The nanobody covered a patch of strands and adjoining loops on a carboxypeptidase-like regulatory domain-containing protein from Paraflavitalea. The strands presented a mixture of hydrophobic and neutral polar side chains, while the loops were largely polar or acidic. All structures and binding effects described here were computed, and none is an experimental measurement.

Target sequence: MIRKHALLLLMTVGILQLSWKAVTREERNSTTQQRRSQRTITGTILAAGESTPIEGVSVAVKGTKTVSGTQADGIYYIPVTEKDSILVFSHCDFDTLEVKLTAASEYNISLSRKKNQ

Starting nanobody sequence: QVQLQESGGGSVQAGGSLRLSCVASGSISSIFLTDWYRQAPGKQRELVAGIFRDGTTNYGDFVKGRFTISRDNAKNTVYLQMDSLKPEDTAVYYCAARARLGPGKTEEYWGHGTQVTVSS

Computed backbone of the complex, before any changes:
């Protein structure tokens, strides 16, 4: 139930971007030049102690509006720039984790379940 | 395709040690995670330890420092060193690998299992 609503939200964002693309094709060429300094970070997010993928983890670049998420396989992709230094991994059932970026492009994450439930 | 072969199981007295090996062959470059699981009769399968391609490890809560996972890339082998063994560690131990075949495409491969028996 919740997974379907999360997928719909992601599809809705994608649909809005597609509509935006149709209207702003020429402006995108300018935006593409600005994105030359971006690189993509990827990795797999598992539940600590279980090795099970966590769907719906929010992956955010701290201090920006850049956000991505994990799918059912626990894999995420998120674009970052040279100015970006910290990723924030959060989920309602798991403790939030902040990770400092280095030159690496792959960050595999184990999140701990929240206790005292 | 990936093939996994476990070895190193057997019988040991409580307090003893065993080292399990998992040798991978085939299309192994796509493997990003190798895990050891165990299953005792009448119990659910549970994670023992896992090791990512980048060396990051993840242990089941019951391990409490008694087991260590490691990898020898030259031999395409993942090891599970099991120390201070207890009778409750008696189970079939399975090696499992996860491979990334493309965007949103992962596959799991399993070995046949190796029996570990710990007697009092």
């Amino acid at each position: 139930m919740i997974r379907k609503h999360a997928l719909l939200l992601l599809m809705t964002v994608g649909i809005l971007q597609l509509s935006w693309k149709a209207v702003t094709r020429e402006e995108r060429n300018s935006t593409t030049q600005q994105r030359r300094s971006q690189r993509t970070i990827t990795g797999t997010i598992l539940a600590a102690g279980e090795s099970t993928p966590i769907e719906g983890v929010s992956v955010a670049v701290k201090g920006t509006k850049t956000v991505s998420g994990t799918q059912a396989d626990g894999i995420y992709y998120i674009p970052v720039t040279e100015k970006d230094s910290i990723l924030v991994f959060s989920h309602c059932d798991f403790d939030t984790l902040e990770v400092k970026l280095t030159a690496a492009s792959e960050y595999n994450i184990s999140l701990s379940r929240k206790k005292n439930q | 395709q990936v093939q996994l072969q476990e070895s190193g199981g057997g019988s040991v007295q409580a307090g003893g040690s065993l080292r399990l090996s998992c040798v991978a062959s085939g299309s192994i470059s796509s493997i990003f995670l190798t895990d050891w699981y165990r299953q005792a009769p009448g119990k659910q399968r549970e994670l023992v330890a896992g090791i990512f391609r980048d060396g990051t490890t993840n242990y089941g809560d019951f391990v409490k420092g008694r087991f260590t996972i490691s990898r020898d890339n030259a031999k395409n082998t993942v090891y599970l060193q099991m120390d201070s063994l207890k009778p409750e560690d008696t189970a079939v131990y399975y090696c499992a690998a996860r491979a990334r075949l493309g965007p949103g495409k992962t596959e799991e491969y399993w070995g046949h299992g190796t029996q570990v028996t710990v007697s009092s």

In the binder's CDR1, Phe32 rested on target Thr44 and Asp35 hydrogen-bonded to target Ser51, while framework Leu47 lay against the target's Gly49 to Ser51 loop. In CDR2, Phe52 covered target Leu46 and Asn108, Arg53 formed a salt bridge with target Glu106, and Asp54 hydrogen-bonded to target Asn108. Binder Asn58 contacted target Ala48 and bonded to the backbone of target Gly49. In CDR3, Arg98 bonded to both the backbone and side chain of target Ser51, and Arg100 lay across target Ile75. Each variant was built on, and compared with, the best design so far, termed the incumbent.

The first variant, F52G with N58P, was predicted to bind much more weakly than the starting design. No reliable pose emerged. Glycine removed the ring covering target Leu46 and Asn108, and proline removed the amide bonded to target Gly49; either could also have distorted CDR2.

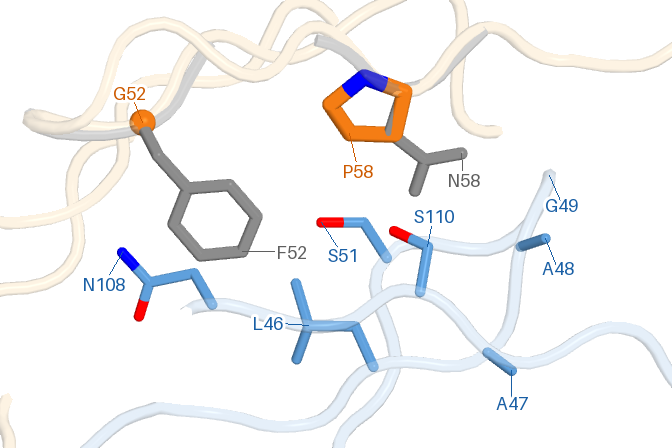
F52G and N58P laid onto the earlier pose near target Leu46, Gly49 and Asn108, with old side chains gray, new ones orange and target residues blue. Dashes in these pictures mark polar contacts in a single prediction; only those that persist from model to model count as bonds in the text.

With Y59W and G104H, predicted affinity increased greatly, and this variant became the incumbent. Whereas glycine had only grazed target Asp73, histidine hydrogen-bonded to it and also nestled against target Gln71, Ile75 and Tyr77, a mixed surface suited to a polar ring. Binder Trp59 made a backbone-to-backbone bond with target Gly49, which tyrosine had scarcely reached. The backbone of binder Pro103 gained a bond to target Tyr77, although binder Asn58 left target Ala48.

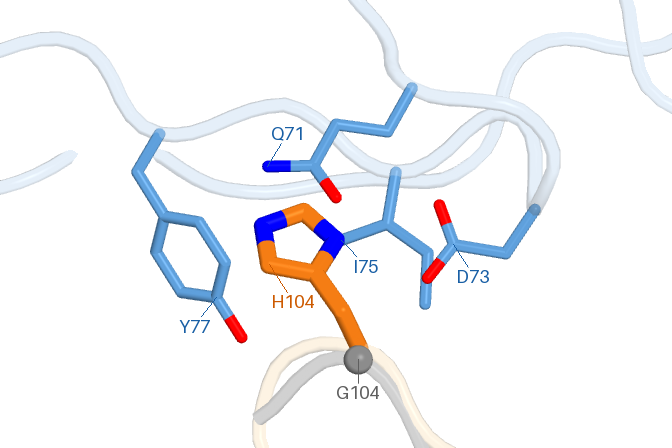
G104H beside target Gln71, Asp73, Ile75 and Tyr77.

Combining D54T with H104G decreased predicted affinity. Binder Thr54 kept the bond to target Asn108 and added contact with target Glu106, but the return to glycine gave up the histidine's interactions, and binder Pro103 lost its bond to target Tyr77. These CDR3 losses seemed the likelier cause.

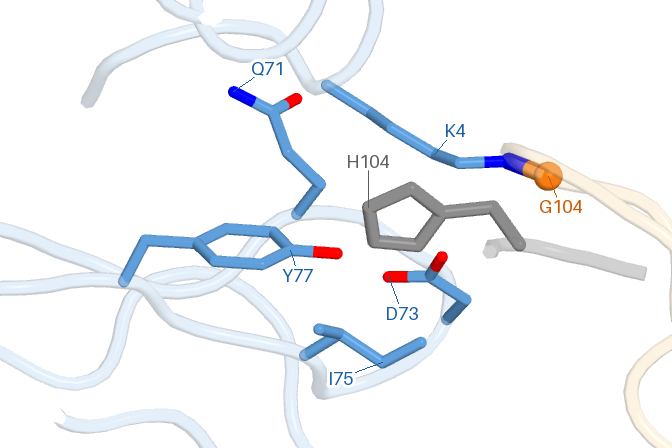
H104G with target Gln71, Asp73, Ile75 and Tyr77.

The variant carrying R100F and H104N was predicted to bind more weakly. Phenylalanine still lay on target Ile75, but asparagine only brushed target Gln71, suggesting that a small amide could not substitute for the histidine ring. Binder Phe32 also left target Thr44, and hydrogen bonds from binder Asn58 and Pro103 disappeared.

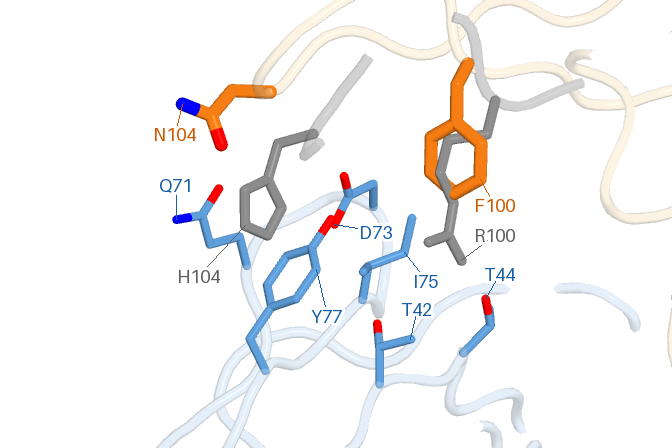
R100F and H104N near target Gln71, Asp73, Ile75 and Tyr77.

For N58S with R100N, predicted affinity decreased. Serine preserved the bond to the backbone of target Gly49, whereas asparagine, shorter than arginine, hardly reached target Ile75. The bond between binder Pro103 and target Tyr77 was again lost.

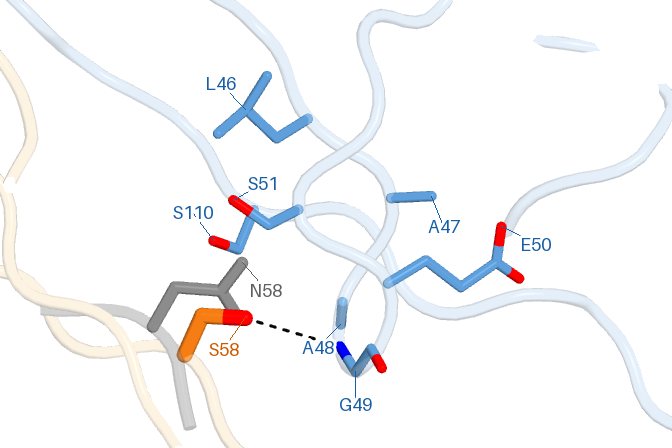
N58S alongside target Leu46 to Ser51 and Ser110.

R100K and T106D gave a variant predicted to bind much more weakly. Lysine maintained contact with target Ile75, and aspartate lost only the threonine's glancing touch on that residue. The contacts did not explain so large an effect, although repulsion between the new carboxylate and target Asp73 was one possibility.

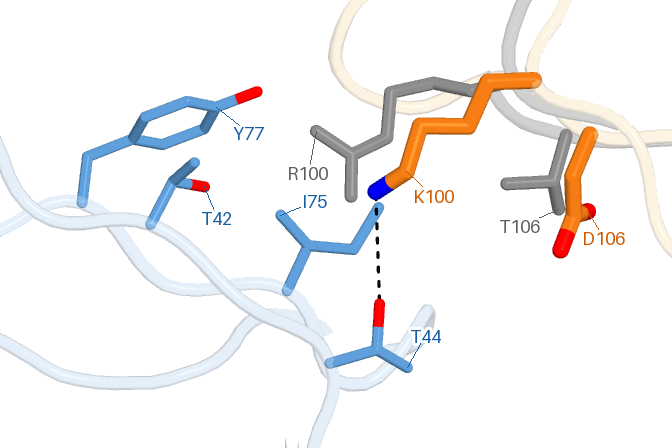
R100K and T106D near target Thr42, Thr44, Ile75 and Tyr77.

Predicted affinity decreased when R98N was paired with R100M. Methionine stayed against target Ile75, but binder Asn98 made no lasting contact, probably being too short to reproduce the arginine's hydrogen bonds to target Ser51. Binder Pro103 also lost its bond to target Tyr77.

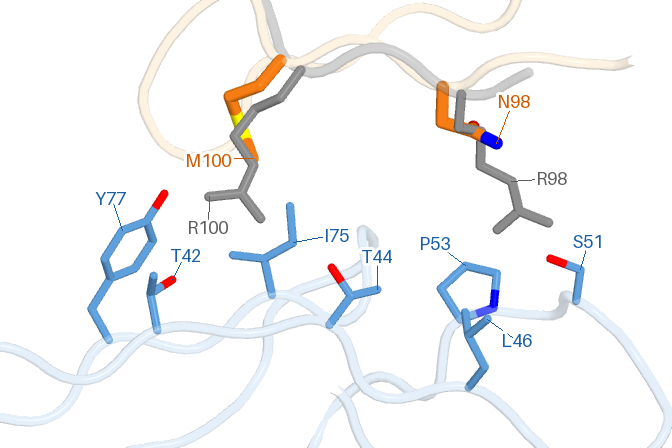
R98N and R100M with target Ser51, Pro53, Ile75 and Tyr77.

With N58R and H104F, the nanobody was predicted to bind much more weakly. It could not be placed on the target with confidence. Arginine may have crowded the loop around target Gly49, and phenylalanine, though aromatic, lacked a group able to hydrogen-bond to target Asp73.

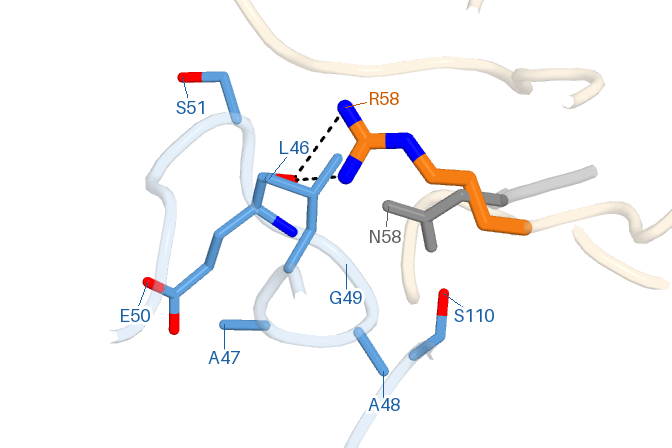
N58R beside target Gly49, Glu50, Ser51 and Ser110.

The replacements F52L and R100G sharply decreased predicted affinity. Without a dependable pose, the reasons could only be inferred: leucine may have fitted target Leu46 and Asn108 less well than a flat ring, and glycine left no side chain to meet target Ile75.

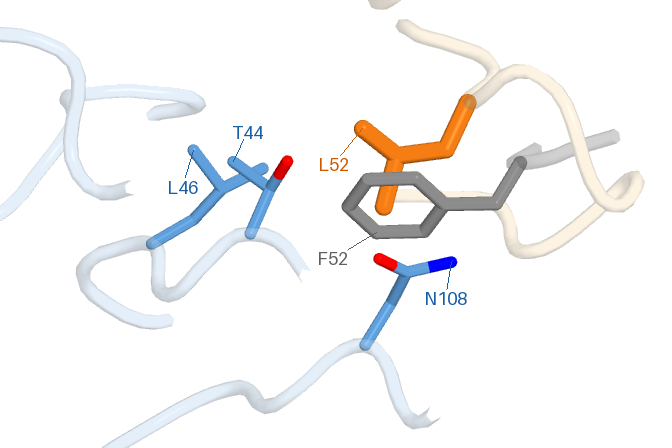
F52L with target Thr44, Leu46 and Asn108.

The F32K and D54S variant was predicted to bind more tightly and became the incumbent. Serine retained the bond to target Asn108, while lysine gave up the phenylalanine's contact with target Thr44 and lightly touched target Glu106. Binder Arg100 gained a bond to target Tyr77. Removing a negative charge and adding a positive one near the acidic target Glu106 plausibly helped, though the two effects were not separated.

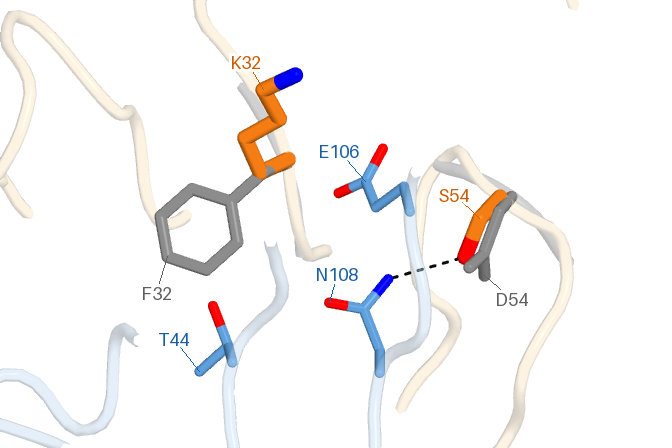
F32K and D54S near target Thr44, Glu106 and Asn108.

K32Y together with R100L increased predicted affinity, and both replacements were carried forward. Tyrosine restored an aromatic contact with target Thr44. Leucine, however, only skimmed target Ile75 and Tyr77, forfeiting the arginine's bonds to target Thr42 and Tyr77, and binder Pro103 lost its hold on target Tyr77. Binder Asn58 exchanged its bond to target Gly49 for one to target Ser110, and binder Thr106 settled against target Asp73. The gains apparently outweighed the losses.

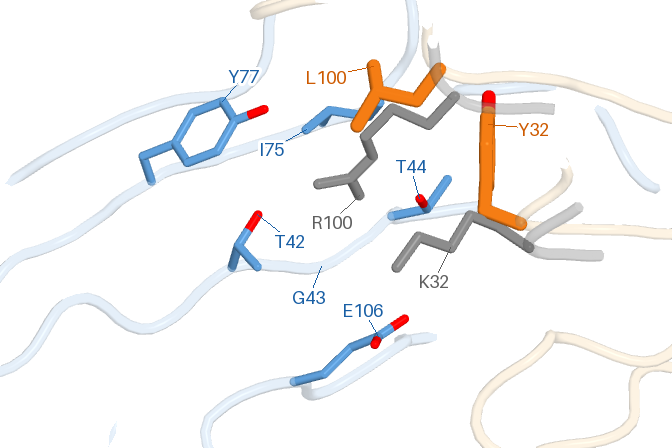
K32Y and R100L with target Thr42, Thr44, Ile75, Tyr77 and Glu106.

Against this new incumbent, Y32E with N58R was predicted to bind much more weakly. No trustworthy pose was obtained. Glutamate replaced the ring on target Thr44 with a charge that target Glu106 might repel, and arginine was probably too long to keep the asparagine's bonds to target Ser110 and the backbone of target Glu50.

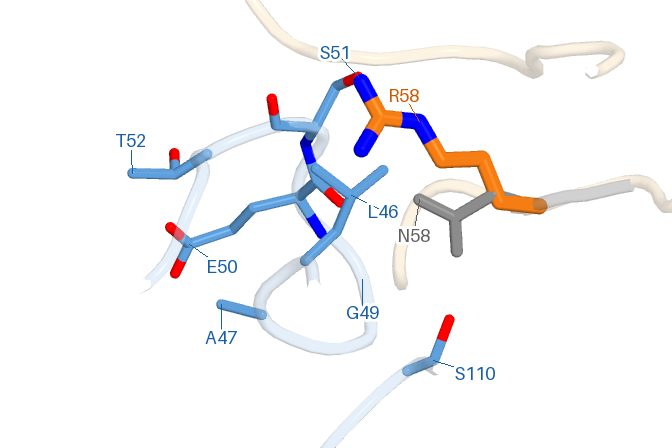
N58R laid onto the earlier pose beside target Gly49, Glu50, Ser51 and Ser110.

L33N and N58L produced a large decrease in predicted affinity. The binder adopted a different pose, in which its Asn33 lacked the former light contacts with target Leu46 and Ser51. Binder Leu58 rested on target Ser51, its nonpolar side chain unable to bond to target Glu50 or Ser110.

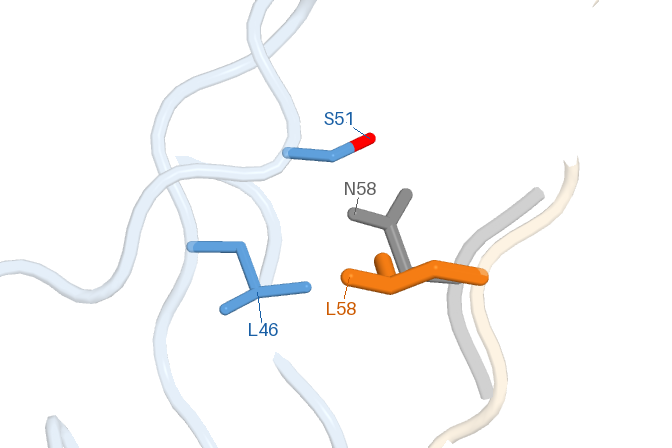
N58L near target Leu46 and Ser51, with the old binder laid onto the new pose.

The variant with F52H and W59N was predicted to bind much more weakly, and its placement was uncertain. Binder Trp59 had by then only a marginal contact with target Gly49, whereas binder Phe52 spanned target Thr44, Leu46 and Asn108. A more polar ring may have suited that patch poorly, although a structural role for the tryptophan was not excluded.

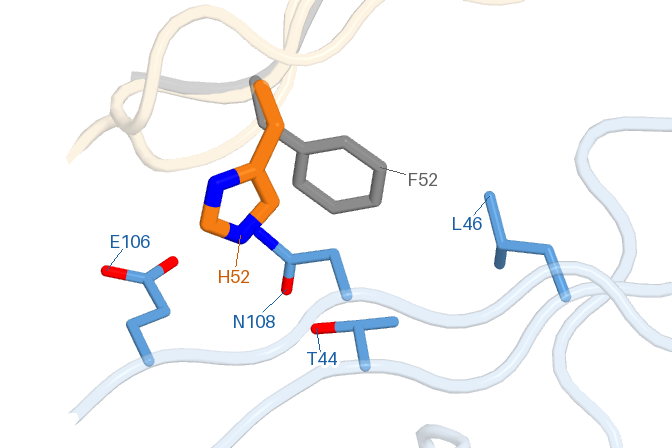
F52H laid onto the earlier pose with target Thr44, Leu46, Glu106 and Asn108.

When L33F was combined with F52Y, predicted affinity decreased. Binder Phe33 made fuller contact with target Leu46 and Ser51, while binder Tyr52 kept target Thr44 and Asn108 but lost Leu46. Binder Ser54 and Thr56 lost interactions with target Asn108, and binder Arg98 lost its bond to the side chain of target Ser51, suggesting that the added bulk displaced neighbouring residues.

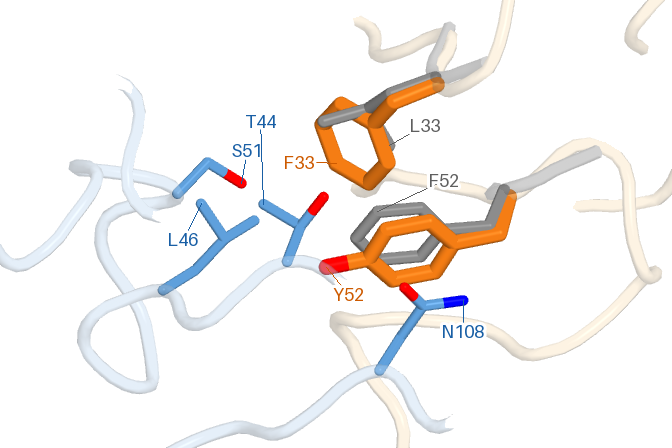
L33F and F52Y beside target Thr44, Leu46, Ser51 and Asn108.

With D35N and R98Q, the binder was predicted to bind much more weakly. Asparagine still hydrogen-bonded to target Ser51, but glutamine reproduced none of the arginine's contacts with it, again pointing to a need for reach or charge at binder position 98. Binder Thr56 also left target Asn108, and binder Asn58 lost its bond to target Ser110.

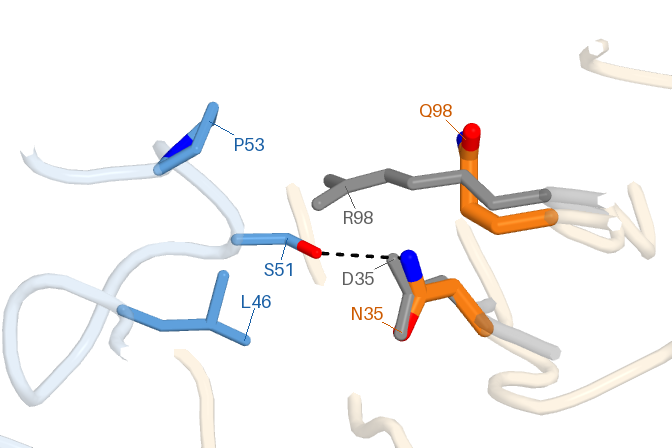
D35N and R98Q near target Leu46, Ser51 and Pro53.

For F52S with N58H, predicted affinity decreased steeply. No convincing pose was found. Serine offered little surface to cover target Leu46, and histidine may not have matched the geometry with which asparagine bridged target Glu50 and Ser110.

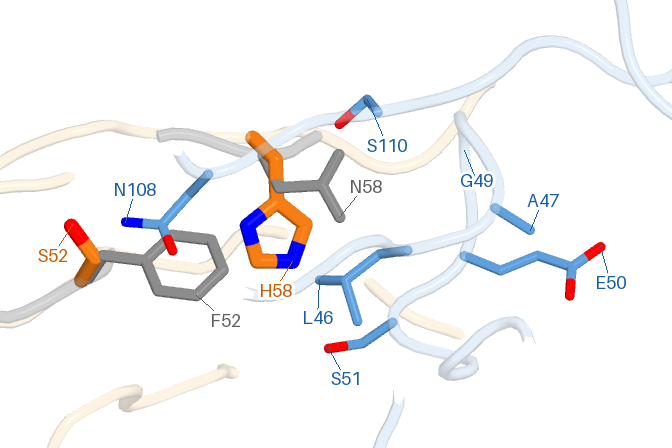
F52S and N58H laid onto the earlier pose near target Leu46, Glu50, Asn108 and Ser110.

The best design overall carried F32Y, D54S, Y59W, R100L and G104H relative to the start. It was predicted to bind much more tightly than the starting nanobody, with a confidently modelled interface.

Final nanobody sequence: QVQLQESGGGSVQAGGSLRLSCVASGSISSIYLTDWYRQAPGKQRELVAGIFRSGTTNWGDFVKGRFTISRDNAKNTVYLQMDSLKPEDTAVYYCAARALLGPHKTEEYWGHGTQVTVSS

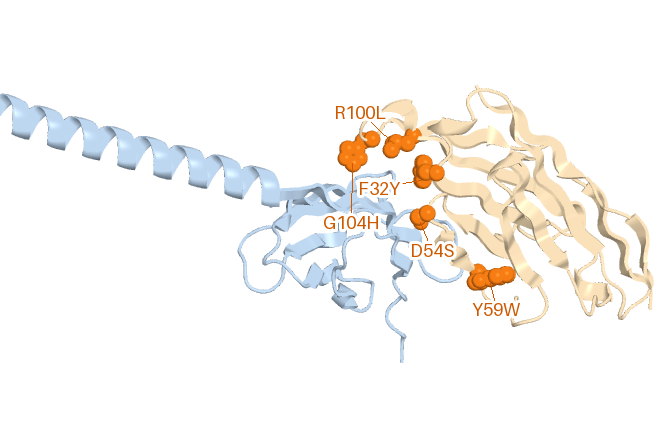
The whole final complex, with the target pale blue, the binder pale orange and side chains that differ from the start as orange spheres.

Because replacements came in pairs, preferences at single positions remained inferences. The predictions favored a binder with a nonpolar aromatic ring, Phe52, over target Thr44, Leu46 and Asn108, and a compact amide, Asn58, between target Ser110 and the backbone of target Glu50. They favored a long hydrogen-bond donor, Arg98, joining binder Asp35 and Leu47 at target Ser51, and a polar ring, His104, against target Gln71, Asp73, Ile75 and Tyr77. Around this core, the preferred binder placed Tyr32 on target Thr44 and a small, neutral Ser54 by target Glu106 and Asn108, while its position 100 did not require a positive charge. The predictions argued against replacing binder Phe52 or His104, shortening binder Arg98, putting proline or bulkier side chains at binder position 58, and adding acidic groups near target Asp73 or Glu106.